# Antibody Fv against a MarR/EmrR family transcriptional regulator: substitution notes

The target was a bacterial MarR/EmrR family transcriptional regulator.

Target sequence: MTGAAFDEVIHAPNRLQICSMLAAVDSMEFSVVREALGVSDSVLSKHVKVLQEAQYASVTKVRRRAWLALTPTGRKALAGHIGELRRIVKQAEADR

Starting design, heavy-chain and light-chain variable domains: VH: EVQLQQSGAELVRPGALVKLSCKASGFTGALDYIHWVKQRPEQGLELIGWILMLFGFPIYDPKFQDKASITADTSSNTAYLQLSSLTSEDTAVYYCARHDGLALKYWGQGTTLTVSS VL: DIKMTQSPSSMSASLGESVTITCKASRDIGKYLSWYQQKPWKSPKTLIYYADKLADGVPSRFSGSGSGQDYSLTISSLESDDTATYYCLQTKQFPLTFGSGTKLELK

The predicted pose of the binder on its target:
Amino acid sequence: MTGAAFDEVIHAPNRLQICSMLAAVDSMEFSVVREALGVSDSVLSKHVKVLQEAQYASVTKVRRRAWLALTPTGRKALAGHIGELRRIVKQAEADR
Amino acid sequence: EVQLQQSGAELVRPGALVKLSCKASGFTGALDYIHWVKQRPEQGLELIGWILMLFGFPIYDPKFQDKASITADTSSNTAYLQLSSLTSEDTAVYYCARHDGLALKYWGQGTTLTVSS
Amino acid sequence: DIKMTQSPSSMSASLGESVTITCKASRDIGKYLSWYQQKPWKSPKTLIYYADKLADGVPSRFSGSGSGQDYSLTISSLESDDTATYYCLQTKQFPLTFGSGTKLELK
């Protein structure tokens, strides 16, 4: 089901970057993600909240440090979304 | 067949800048992360960082954040590792490796960098 | 940073024997550990991922085990082609860290 994999929650620029960073590890500290994105704590928190509400990400606190991870559902959704983006790019290149 | 073809050996002077390349071909996965790994002579492996090819968004090990710059060119399916302010400590073999979301699955042949005065 | 303590640093063994190489993580890494083989003058090759999953094309005489902080790579029925250095890598937490390597030589 191509096309059906496009995910508007993931496709937002900051959230796409967050998900892409988290996909290669089990978890990553909030501050590392924030610095890599170049955004404020509040901006990152807002995007993480949207991902949590979609059940794509989880937050675990250890000793006052927050750790971000993709859930299994989030990992599957990201993989599907990236596959759809590759299809769209290939289609656009073929039409030229 | 998935292949990672790296650029040729480099001999450079201290203080110089070098840009190494890693061209990916034959991949079929939805996610495509390219990792860069350093191996000094007679020593182990160190991760420098990685990039998701589609978006050109790199992540660095803090030890390399002021040394390395990782970029990608999606039109040529090529990742780059740029190393600046070279010293003898940068003499090493540099590998690229493709992460498919589960593991580092495919490795390039390596590029030897020699920094010599 | 999660430290990976790999042992032994080197070993010798005879054809047909079994050997076990270990990696101990400084924290629980939840099986997010992979094993790599590097033969002399060659690039690394993936053997095992997620602690115990065999990578495609890798002979079944390679096996991985472990959980929590303690992980092992076992190579049974050693062949001369197994002369290599073996590394573990944790992918639980950034930054990703390798073990220091175990050099295996066949007698």
């Amino acid at each position: 089901m191509t096309g059906a994999a496009f995910d508007e929650v993931i496709h937002a620029p900051n959230r796409l970057q967050i998900c892409s960073m988290l996909a290669a590890v089990d978890s990553m500290e909030f501050s590392v993600v924030r610095e890599a994105l170049g955004v404020s704590d509040s901006v990152l928190s807002k995007h993480v909240k949207v991902l949590q509400e979609a059940q794509y990400a989880s937050v675990t606190k250890v000793r006052r440090r927050a750790w971000l991870a993709l859930t299994p559902t989030g990992r599957k959704a990201l993989a599907g979304h990236i596959g759809e983006l590759r299809r769209i790019v290939k289609q656009a290149e073929a039409d030229r | 067949e998935v292949q990672l073809q790296q650029s040729g050996a480099e001999l450079v002077r201290p203080g110089a800048l070098v840009k190494l390349s890693c061209k990916a071909s034959g991949f079929t996965g939805a996610l495509d992360y390219i990792h860069w790994v350093k191996q000094r002579p007679e020593q182990g492996l160190e991760l420098i960082g990685w990039i998701l090819m589609l978006f050109g968004f790199p992540i660095y090990d803090p030890k390399f954040q002021d040394k390395a710059s990782i970029t990608a060119d999606t039109s040529s399916n090529t990742a780059y590792l740029q190393l600046s302010s070279l010293t003898s400590e940068d003499t090493a073999v540099y590998y690229c490796a493709r992460h498919d979301g589960l593991a580092l699955k495919y490795w390039g042949q390596g590029t030897t960098l020699t920094v010599s005065s | 940073d999660i430290k990976m303590t790999q042992s032994p640093s080197s070993m010798s063994a005879s054809l047909g024997e079994s050997v076990t190489i270990t990696c101990k993580a400084s924290r629980d890494i939840g099986k997010y550990l992979s094993w790599y083989q590097q033969k002399p003058w060659k690039s690394p090759k993936t053997l095992i991922y997620y602690a115990d999953k065999l990578a495609d094309g890798v002979p079944s005489r390679f096996s991985g085990s472990g959980s929590g902080q303690d992980y092992s790579l076992t190579i049974s029925s050693l062949e001369s082609d197994d002369t290599a250095t073996y590394y573990c890598l944790q992918t639980k937490q950034f930054p990703l860290t390798f073990g220091s390597g175990t050099k295996l030589e066949l007698k």

Structures and binding outcomes alike were computed by a structure prediction model, and nothing here was measured.

## Heavy-chain Phe57Thr

The heavy-chain Phe57Thr substitution was predicted to spare affinity for the target, ranking about level with the starting design, which served as the first reference. Residues are numbered sequentially along each chain. Phe57 sat in CDR-H2, where its ring lay against the target's Gln17, Met21, Ala36 and Leu37. Threonine kept only a faint touch on Gln17. Losing that much contact at so little predicted cost suggests that the ring had been contributing little, perhaps because it sat at the margin of the interface. The variant was not adopted, so Phe57 stayed in the reference.

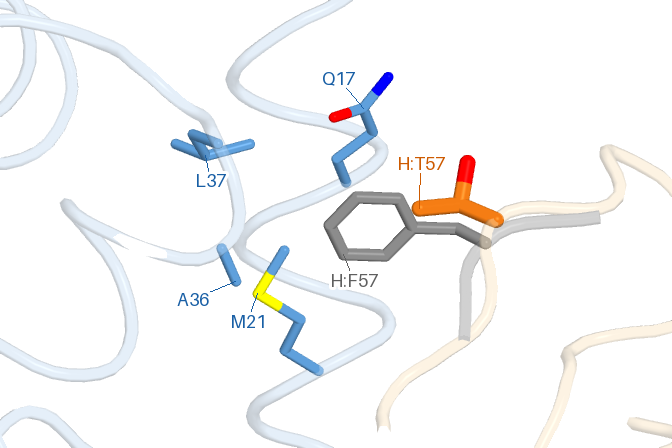
Close-up of heavy-chain Phe57Thr, with the old side chain in gray, the new one in orange and the target's Gln17, Met21, Ala36 and Leu37 in blue. Only one of the repeated predictions is pictured each time, with dashes for its possible hydrogen bonds; the text goes by what most predictions agree on, which may be fewer bonds.

## Light-chain Gln93Tyr

The light-chain Gln93Tyr variant was predicted to bind the target less avidly than the reference. Gln93, in CDR-L3, rested against the target's Trp67. The model could not place the tyrosine reliably, so there were no new contacts to compare with the old ones. One plausible inference is that the bulkier aromatic side chain did not fit easily in the space glutamine had filled. The starting design remained the reference.

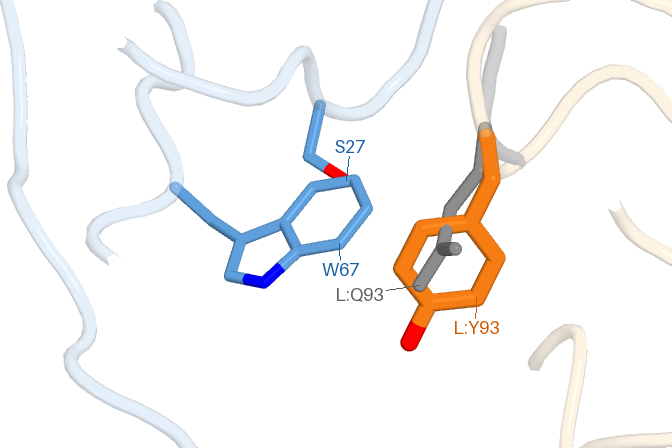
Close-up of light-chain Gln93Tyr, with the target's Ser27 and Trp67.

## Heavy-chain Leu102Ala with light-chain Tyr32Asn

In terms of predicted binding, heavy-chain Leu102Ala combined with light-chain Tyr32Asn was an improvement over the reference. Residue 102, in CDR-H3, made no steady contact with the target either as leucine or as alanine. Tyr32, in CDR-L1, had both hydrogen-bonded to the target's Asp26 and lain against it; Asn32 kept the packing but lost the hydrogen bond. The contacts therefore do not explain the gain, and since the two substitutions were made together, neither can be credited with it. Both were carried forward into the new reference.

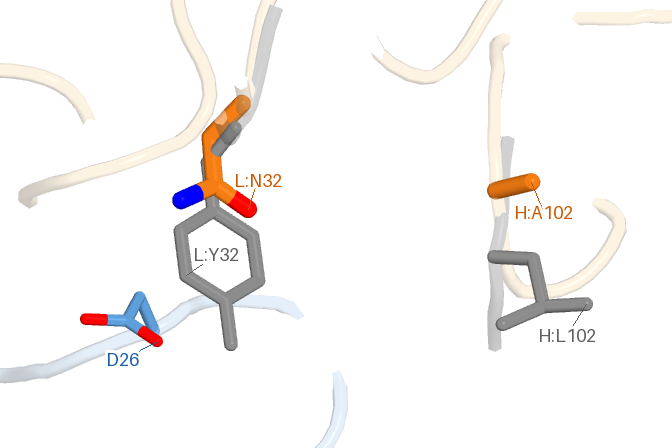
Close-up of light-chain Tyr32Asn and heavy-chain Leu102Ala, with the target's Asp26.

## Heavy-chain Phe55Leu

The heavy-chain Phe55Leu substitution was predicted to boost affinity for the target. In CDR-H2, Phe55 had packed against the target's Leu16, Ile82 and Leu85. The smaller leucine still covered Leu16 and Ile82 but gave up Leu85. Elsewhere, a backbone-to-backbone hydrogen bond between light-chain Lys92 and the target's Asp26 also disappeared. Contacts were lost rather than gained, so they do not account for the improvement. What the result does show is that this greasy position did not need an aromatic ring. Leu55 joined the reference.

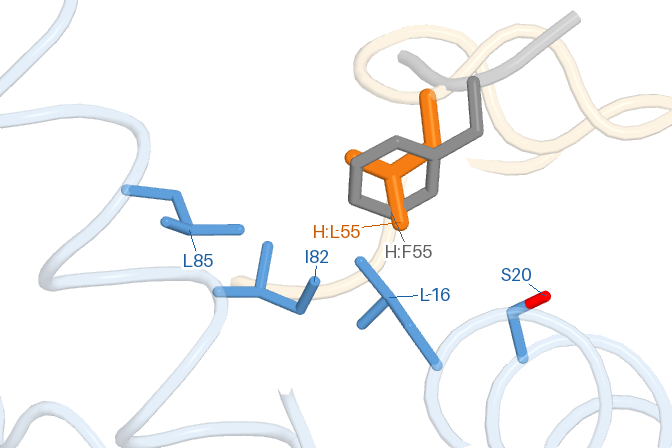
Close-up of heavy-chain Phe55Leu, with the target's Leu16, Ser20, Ile82 and Leu85.

## Heavy-chain Tyr33Gly

The heavy-chain Tyr33Gly variant was predicted to bind the target less avidly than the reference. Tyr33, in CDR-H1, used its side chain to hydrogen-bond to the backbone of the target's Ser20, and it packed on Ser20, Ala23 and Ala24. Glycine, which has no side chain, held no steady contact. Neighboring contacts went too: heavy-chain Ala30 lost its backbone hydrogen bond to Arg86, Leu31 its packing on Ile82, and Trp50 its packing on Val25. A regained backbone bond between light-chain Lys92 and Asp26 did not make up for this. The likely reason is the loss of both the ring and its polar group. Tyr33 was retained.

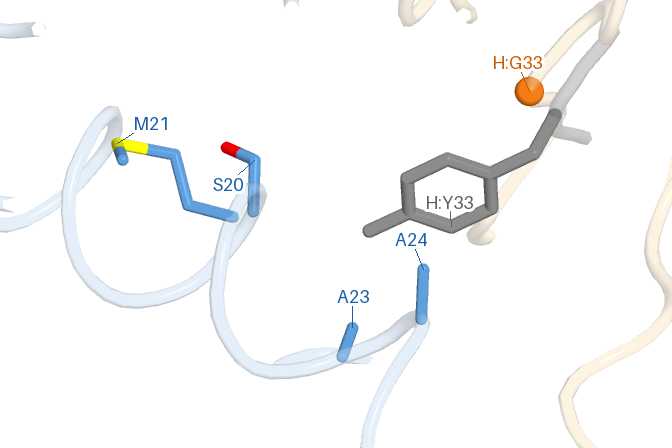
Close-up of heavy-chain Tyr33Gly, with the target's Ser20, Met21, Ala23 and Ala24.

## Heavy-chain Leu54Glu

In terms of predicted binding, heavy-chain Leu54Glu was a step backward from the reference. Leu54, in CDR-H2, packed on the target's Leu85 and Arg86. Glutamate formed a salt bridge with Arg86, a sensible pairing of opposite charges, but no longer packed on Leu85. The inference is that a charged side chain beside greasy residues cost more than the new salt bridge returned. Leu54 stayed in the reference.

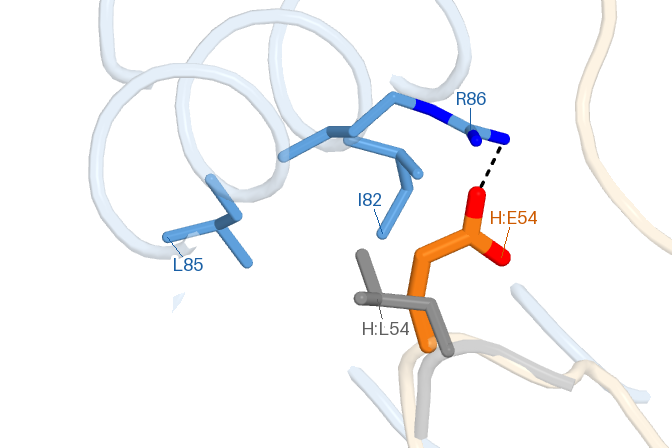
Close-up of heavy-chain Leu54Glu, with the target's Ile82, Leu85 and Arg86.

## Heavy-chain Leu54Trp with light-chain Lys92Ser

The pairing of heavy-chain Leu54Trp with light-chain Lys92Ser was predicted to compromise affinity for the target. Trp54 kept the contacts with the target's Leu85 and Arg86 and added Val89. On the other side of the interface, Lys92 in CDR-L3 had formed a salt bridge with Asp26 and packed on it; Ser92 lost both, though it kept a backbone-to-backbone hydrogen bond with Ser27. Heavy-chain Ala30 also lost its backbone hydrogen bond to Arg86. The missing positive charge opposite Asp26 is a reasonable suspect, but the two substitutions were not tested apart. Neither was carried forward.

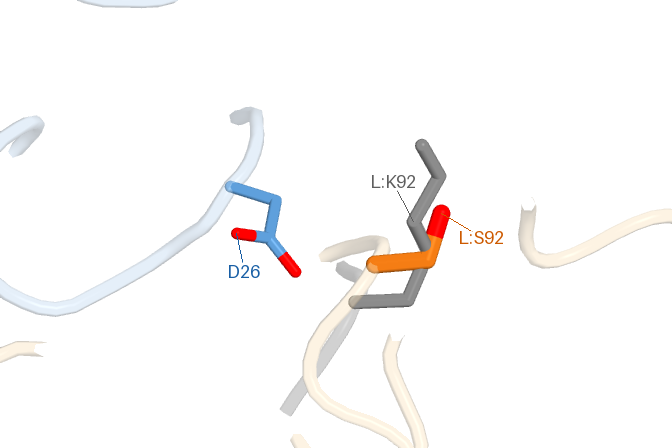
Close-up of light-chain Lys92Ser, with the target's Asp26.

## Heavy-chain Leu52Phe

The heavy-chain Leu52Phe variant was predicted to bind the target more avidly than the reference. Leu52, in CDR-H2, had only grazed the target's Ser20. Phenylalanine packed on Ser20 and also reached Ile82. The shift had small costs nearby, as heavy-chain Ala30 lost its contact with Ala79 and Leu54 its contact with Leu85. The larger hydrophobic surface set against Ile82 probably explains the gain. Phe52 entered the reference.

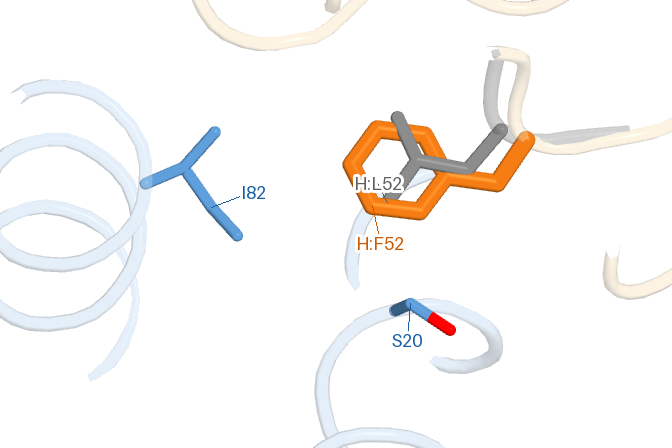
Close-up of heavy-chain Leu52Phe, with the target's Ser20 and Ile82.

## Heavy-chain Phe52Tyr

In terms of predicted binding, heavy-chain Phe52Tyr was a large step backward from the reference. The tyrosine packed on the same two target residues as the phenylalanine, Ser20 and Ile82, so the listed contacts do not explain so big a drop. The only chemical difference is one added hydroxyl group, and a tentative inference is that this polar group was poorly accommodated in a largely greasy setting. Phe52 was kept.

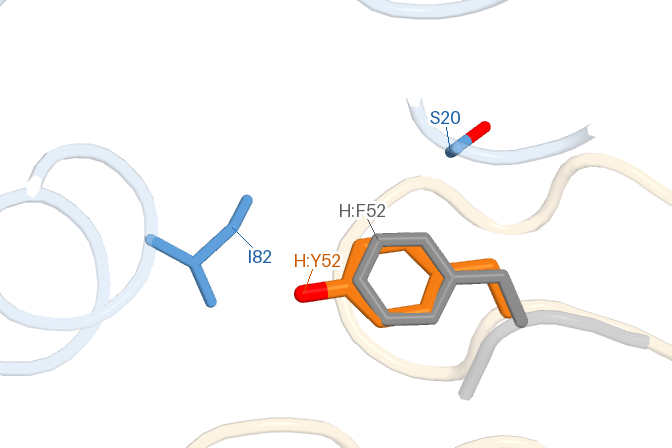
Close-up of heavy-chain Phe52Tyr, with the target's Ser20 and Ile82.

## Heavy-chain Leu54Phe

The heavy-chain Leu54Phe substitution was predicted to boost affinity for the target. In the reference of the time, Leu54 packed only on the target's Ile82. Phe54 covered Ile82, Leu85 and Arg86, while heavy-chain Ala30 and Leu31 both gained contact with Ala79. The broader, uncharged ring probably suited this mostly hydrophobic patch better than leucine did. Phe54 became part of the reference.

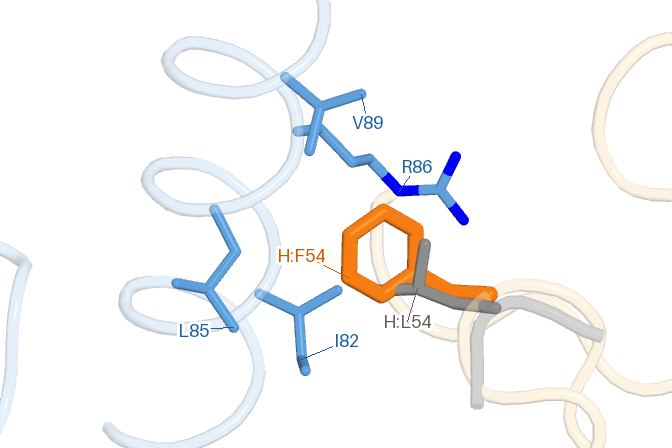
Close-up of heavy-chain Leu54Phe, with the target's Ile82, Leu85, Arg86 and Val89.

## Light-chain Phe94Asn with light-chain Leu96Ser

The light-chain variant carrying Phe94Asn and Leu96Ser together was predicted to bind the target far less avidly than the reference. Phe94, in CDR-L3, had packed on the target's Met28 and Val32 and shared a backbone-to-backbone hydrogen bond with Ser27. Asn94 kept only Met28. Residue 96, also in CDR-L3, grazed Val25 before and after. Heavy-chain Tyr33 lost its packing on Ser20, and heavy-chain Trp50 its packing on Val25 and Met28. Swapping two hydrophobic side chains for polar ones probably weakened this greasy area, but the share owed to each is unknown. Both original residues stayed.

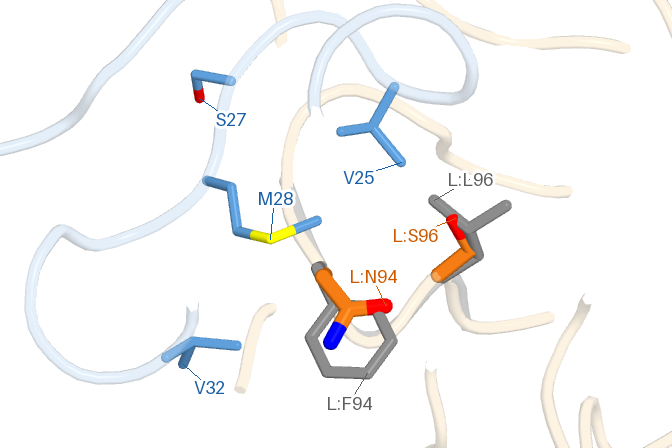
Close-up of light-chain Phe94Asn and Leu96Ser, with the target's Val25, Ser27, Met28 and Val32.

## Heavy-chain Leu55Lys

In terms of predicted binding, heavy-chain Leu55Lys was a step backward from the reference. Leu55 packed on the target's Leu16, and the lysine made no steady contact at all. A charged side chain has little to offer a greasy leucine, which is the likely reason for the loss. Leu55 remained in place.

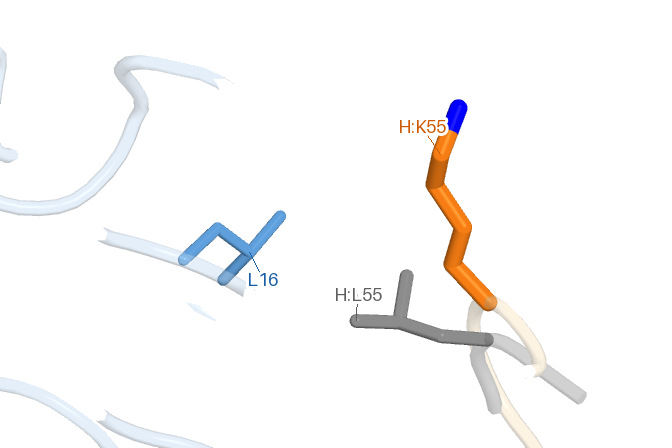
Close-up of heavy-chain Leu55Lys, with the target's Leu16.

## Heavy-chain Leu31Ser

The heavy-chain Leu31Ser substitution was predicted to compromise affinity for the target. Leu31, in CDR-H1, packed on the target's Leu78, Ala79 and Ile82; the short, polar serine held none of them. Heavy-chain Ala30 also lost its backbone hydrogen bond to Arg86. In return, heavy-chain Asp32 formed a salt bridge with Arg86 and Tyr33 packed on Ala23. These gains evidently did not offset the loss, most likely because of the hydrophobic contact given up. Leu31 was retained.

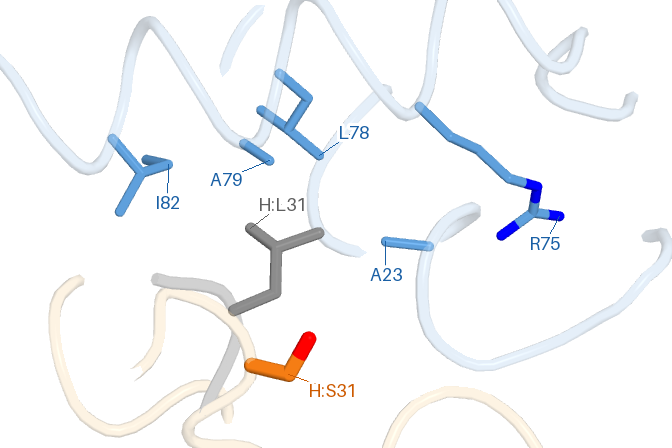
Close-up of heavy-chain Leu31Ser, with the target's Ala23, Arg75, Leu78, Ala79 and Ile82.

## Light-chain Thr91Arg

The light-chain Thr91Arg variant was predicted to bind the target more avidly than the reference. Thr91, in CDR-L3, met the target through a backbone-to-backbone hydrogen bond with Asp26. Arginine preserved that bond, and its long side chain added a hydrogen bond to the backbone of Ala24. Heavy-chain Trp50 lost its contact with Val25. The extra polar contact is the probable source of the gain. Arg91 was carried forward.

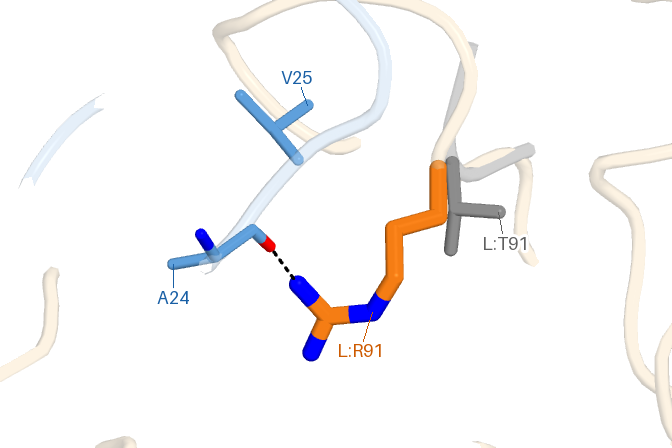
Close-up of light-chain Thr91Arg, with the target's Ala24 and Val25.

## Heavy-chain Asp32Tyr

In terms of predicted binding, heavy-chain Asp32Tyr was a step backward from the reference. Residue 32, in CDR-H1, only brushed the target's Arg86, both as aspartate and as tyrosine, so the contacts do not separate the two. Losing a negative charge close to a positively charged arginine may have contributed. Asp32 stayed.

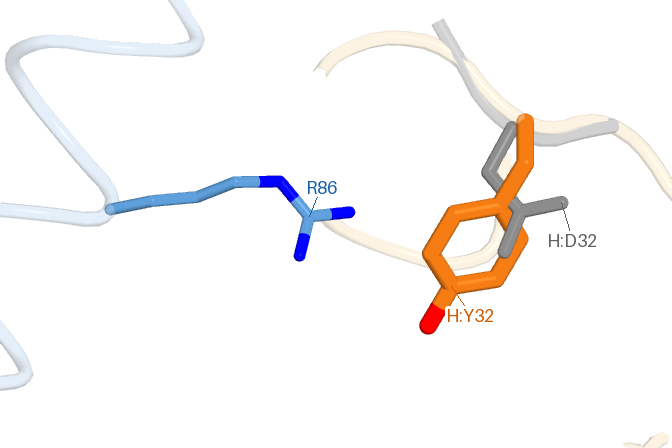
Close-up of heavy-chain Asp32Tyr, with the target's Arg86.

## The final design

The best design overall was the reference as it stood after Thr91Arg. It carried heavy-chain Leu52Phe, Leu54Phe, Phe55Leu and Leu102Ala, and light-chain Tyr32Asn and Thr91Arg. It was predicted to bind far better than the starting design, and its modelled interface was confident.

Final design, heavy-chain and light-chain variable domains: VH: EVQLQQSGAELVRPGALVKLSCKASGFTGALDYIHWVKQRPEQGLELIGWIFMFLGFPIYDPKFQDKASITADTSSNTAYLQLSSLTSEDTAVYYCARHDGAALKYWGQGTTLTVSS VL: DIKMTQSPSSMSASLGESVTITCKASRDIGKNLSWYQQKPWKSPKTLIYYADKLADGVPSRFSGSGSGQDYSLTISSLESDDTATYYCLQRKQFPLTFGSGTKLELK

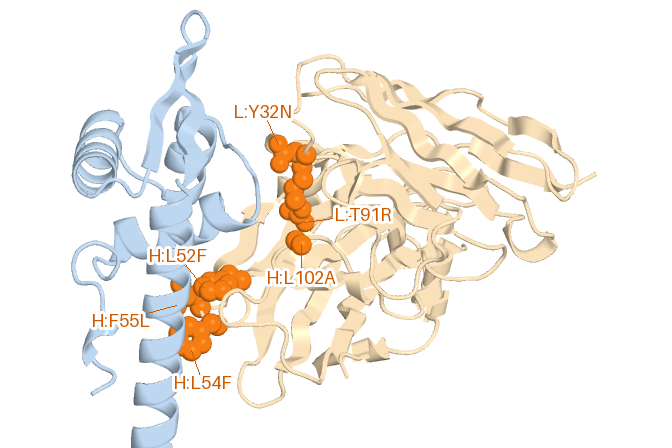
The whole final complex, with the target in pale blue, the binder in pale orange and the side chains that differ from the start as orange spheres.

## What this target wants from a binder

The predictions favored a hydrophobic heavy-chain surface against the target's Leu16, Leu78, Ala79, Ile82 and Leu85. Position 52 favored phenylalanine over leucine, and strongly over tyrosine. Position 54 favored phenylalanine over leucine, and leucine over glutamate, even though glutamate gained a salt bridge; tryptophan was tried there only alongside Lys92Ser, so it remains unsettled. Position 55 favored leucine over both phenylalanine and lysine, and position 31 favored leucine over serine. Tyrosine was clearly preferred to glycine at position 33, and aspartate to tyrosine at position 32. Position 57 was forgiving, with threonine doing about as well as phenylalanine.

On the light chain, the predictions favored arginine over threonine at position 91, where it reached the backbone of Ala24, and glutamine over tyrosine at position 93. Keeping Lys92 opposite the acidic Asp26, and hydrophobic residues at 94 and 96 near Val25, Met28 and Val32, looks prudent, but the evidence for each comes from paired substitutions. The same doubt applies to the gain from light-chain Asn32 with heavy-chain Ala102.

In short, the predictions favor fitted hydrophobic side chains toward Ile82 and its neighbors, and polar or positively charged ones around Asp26 and the backbone beside it. They advise against placing charge or extra polarity in the greasy patch, and against judging a substitution by its number of contacts alone.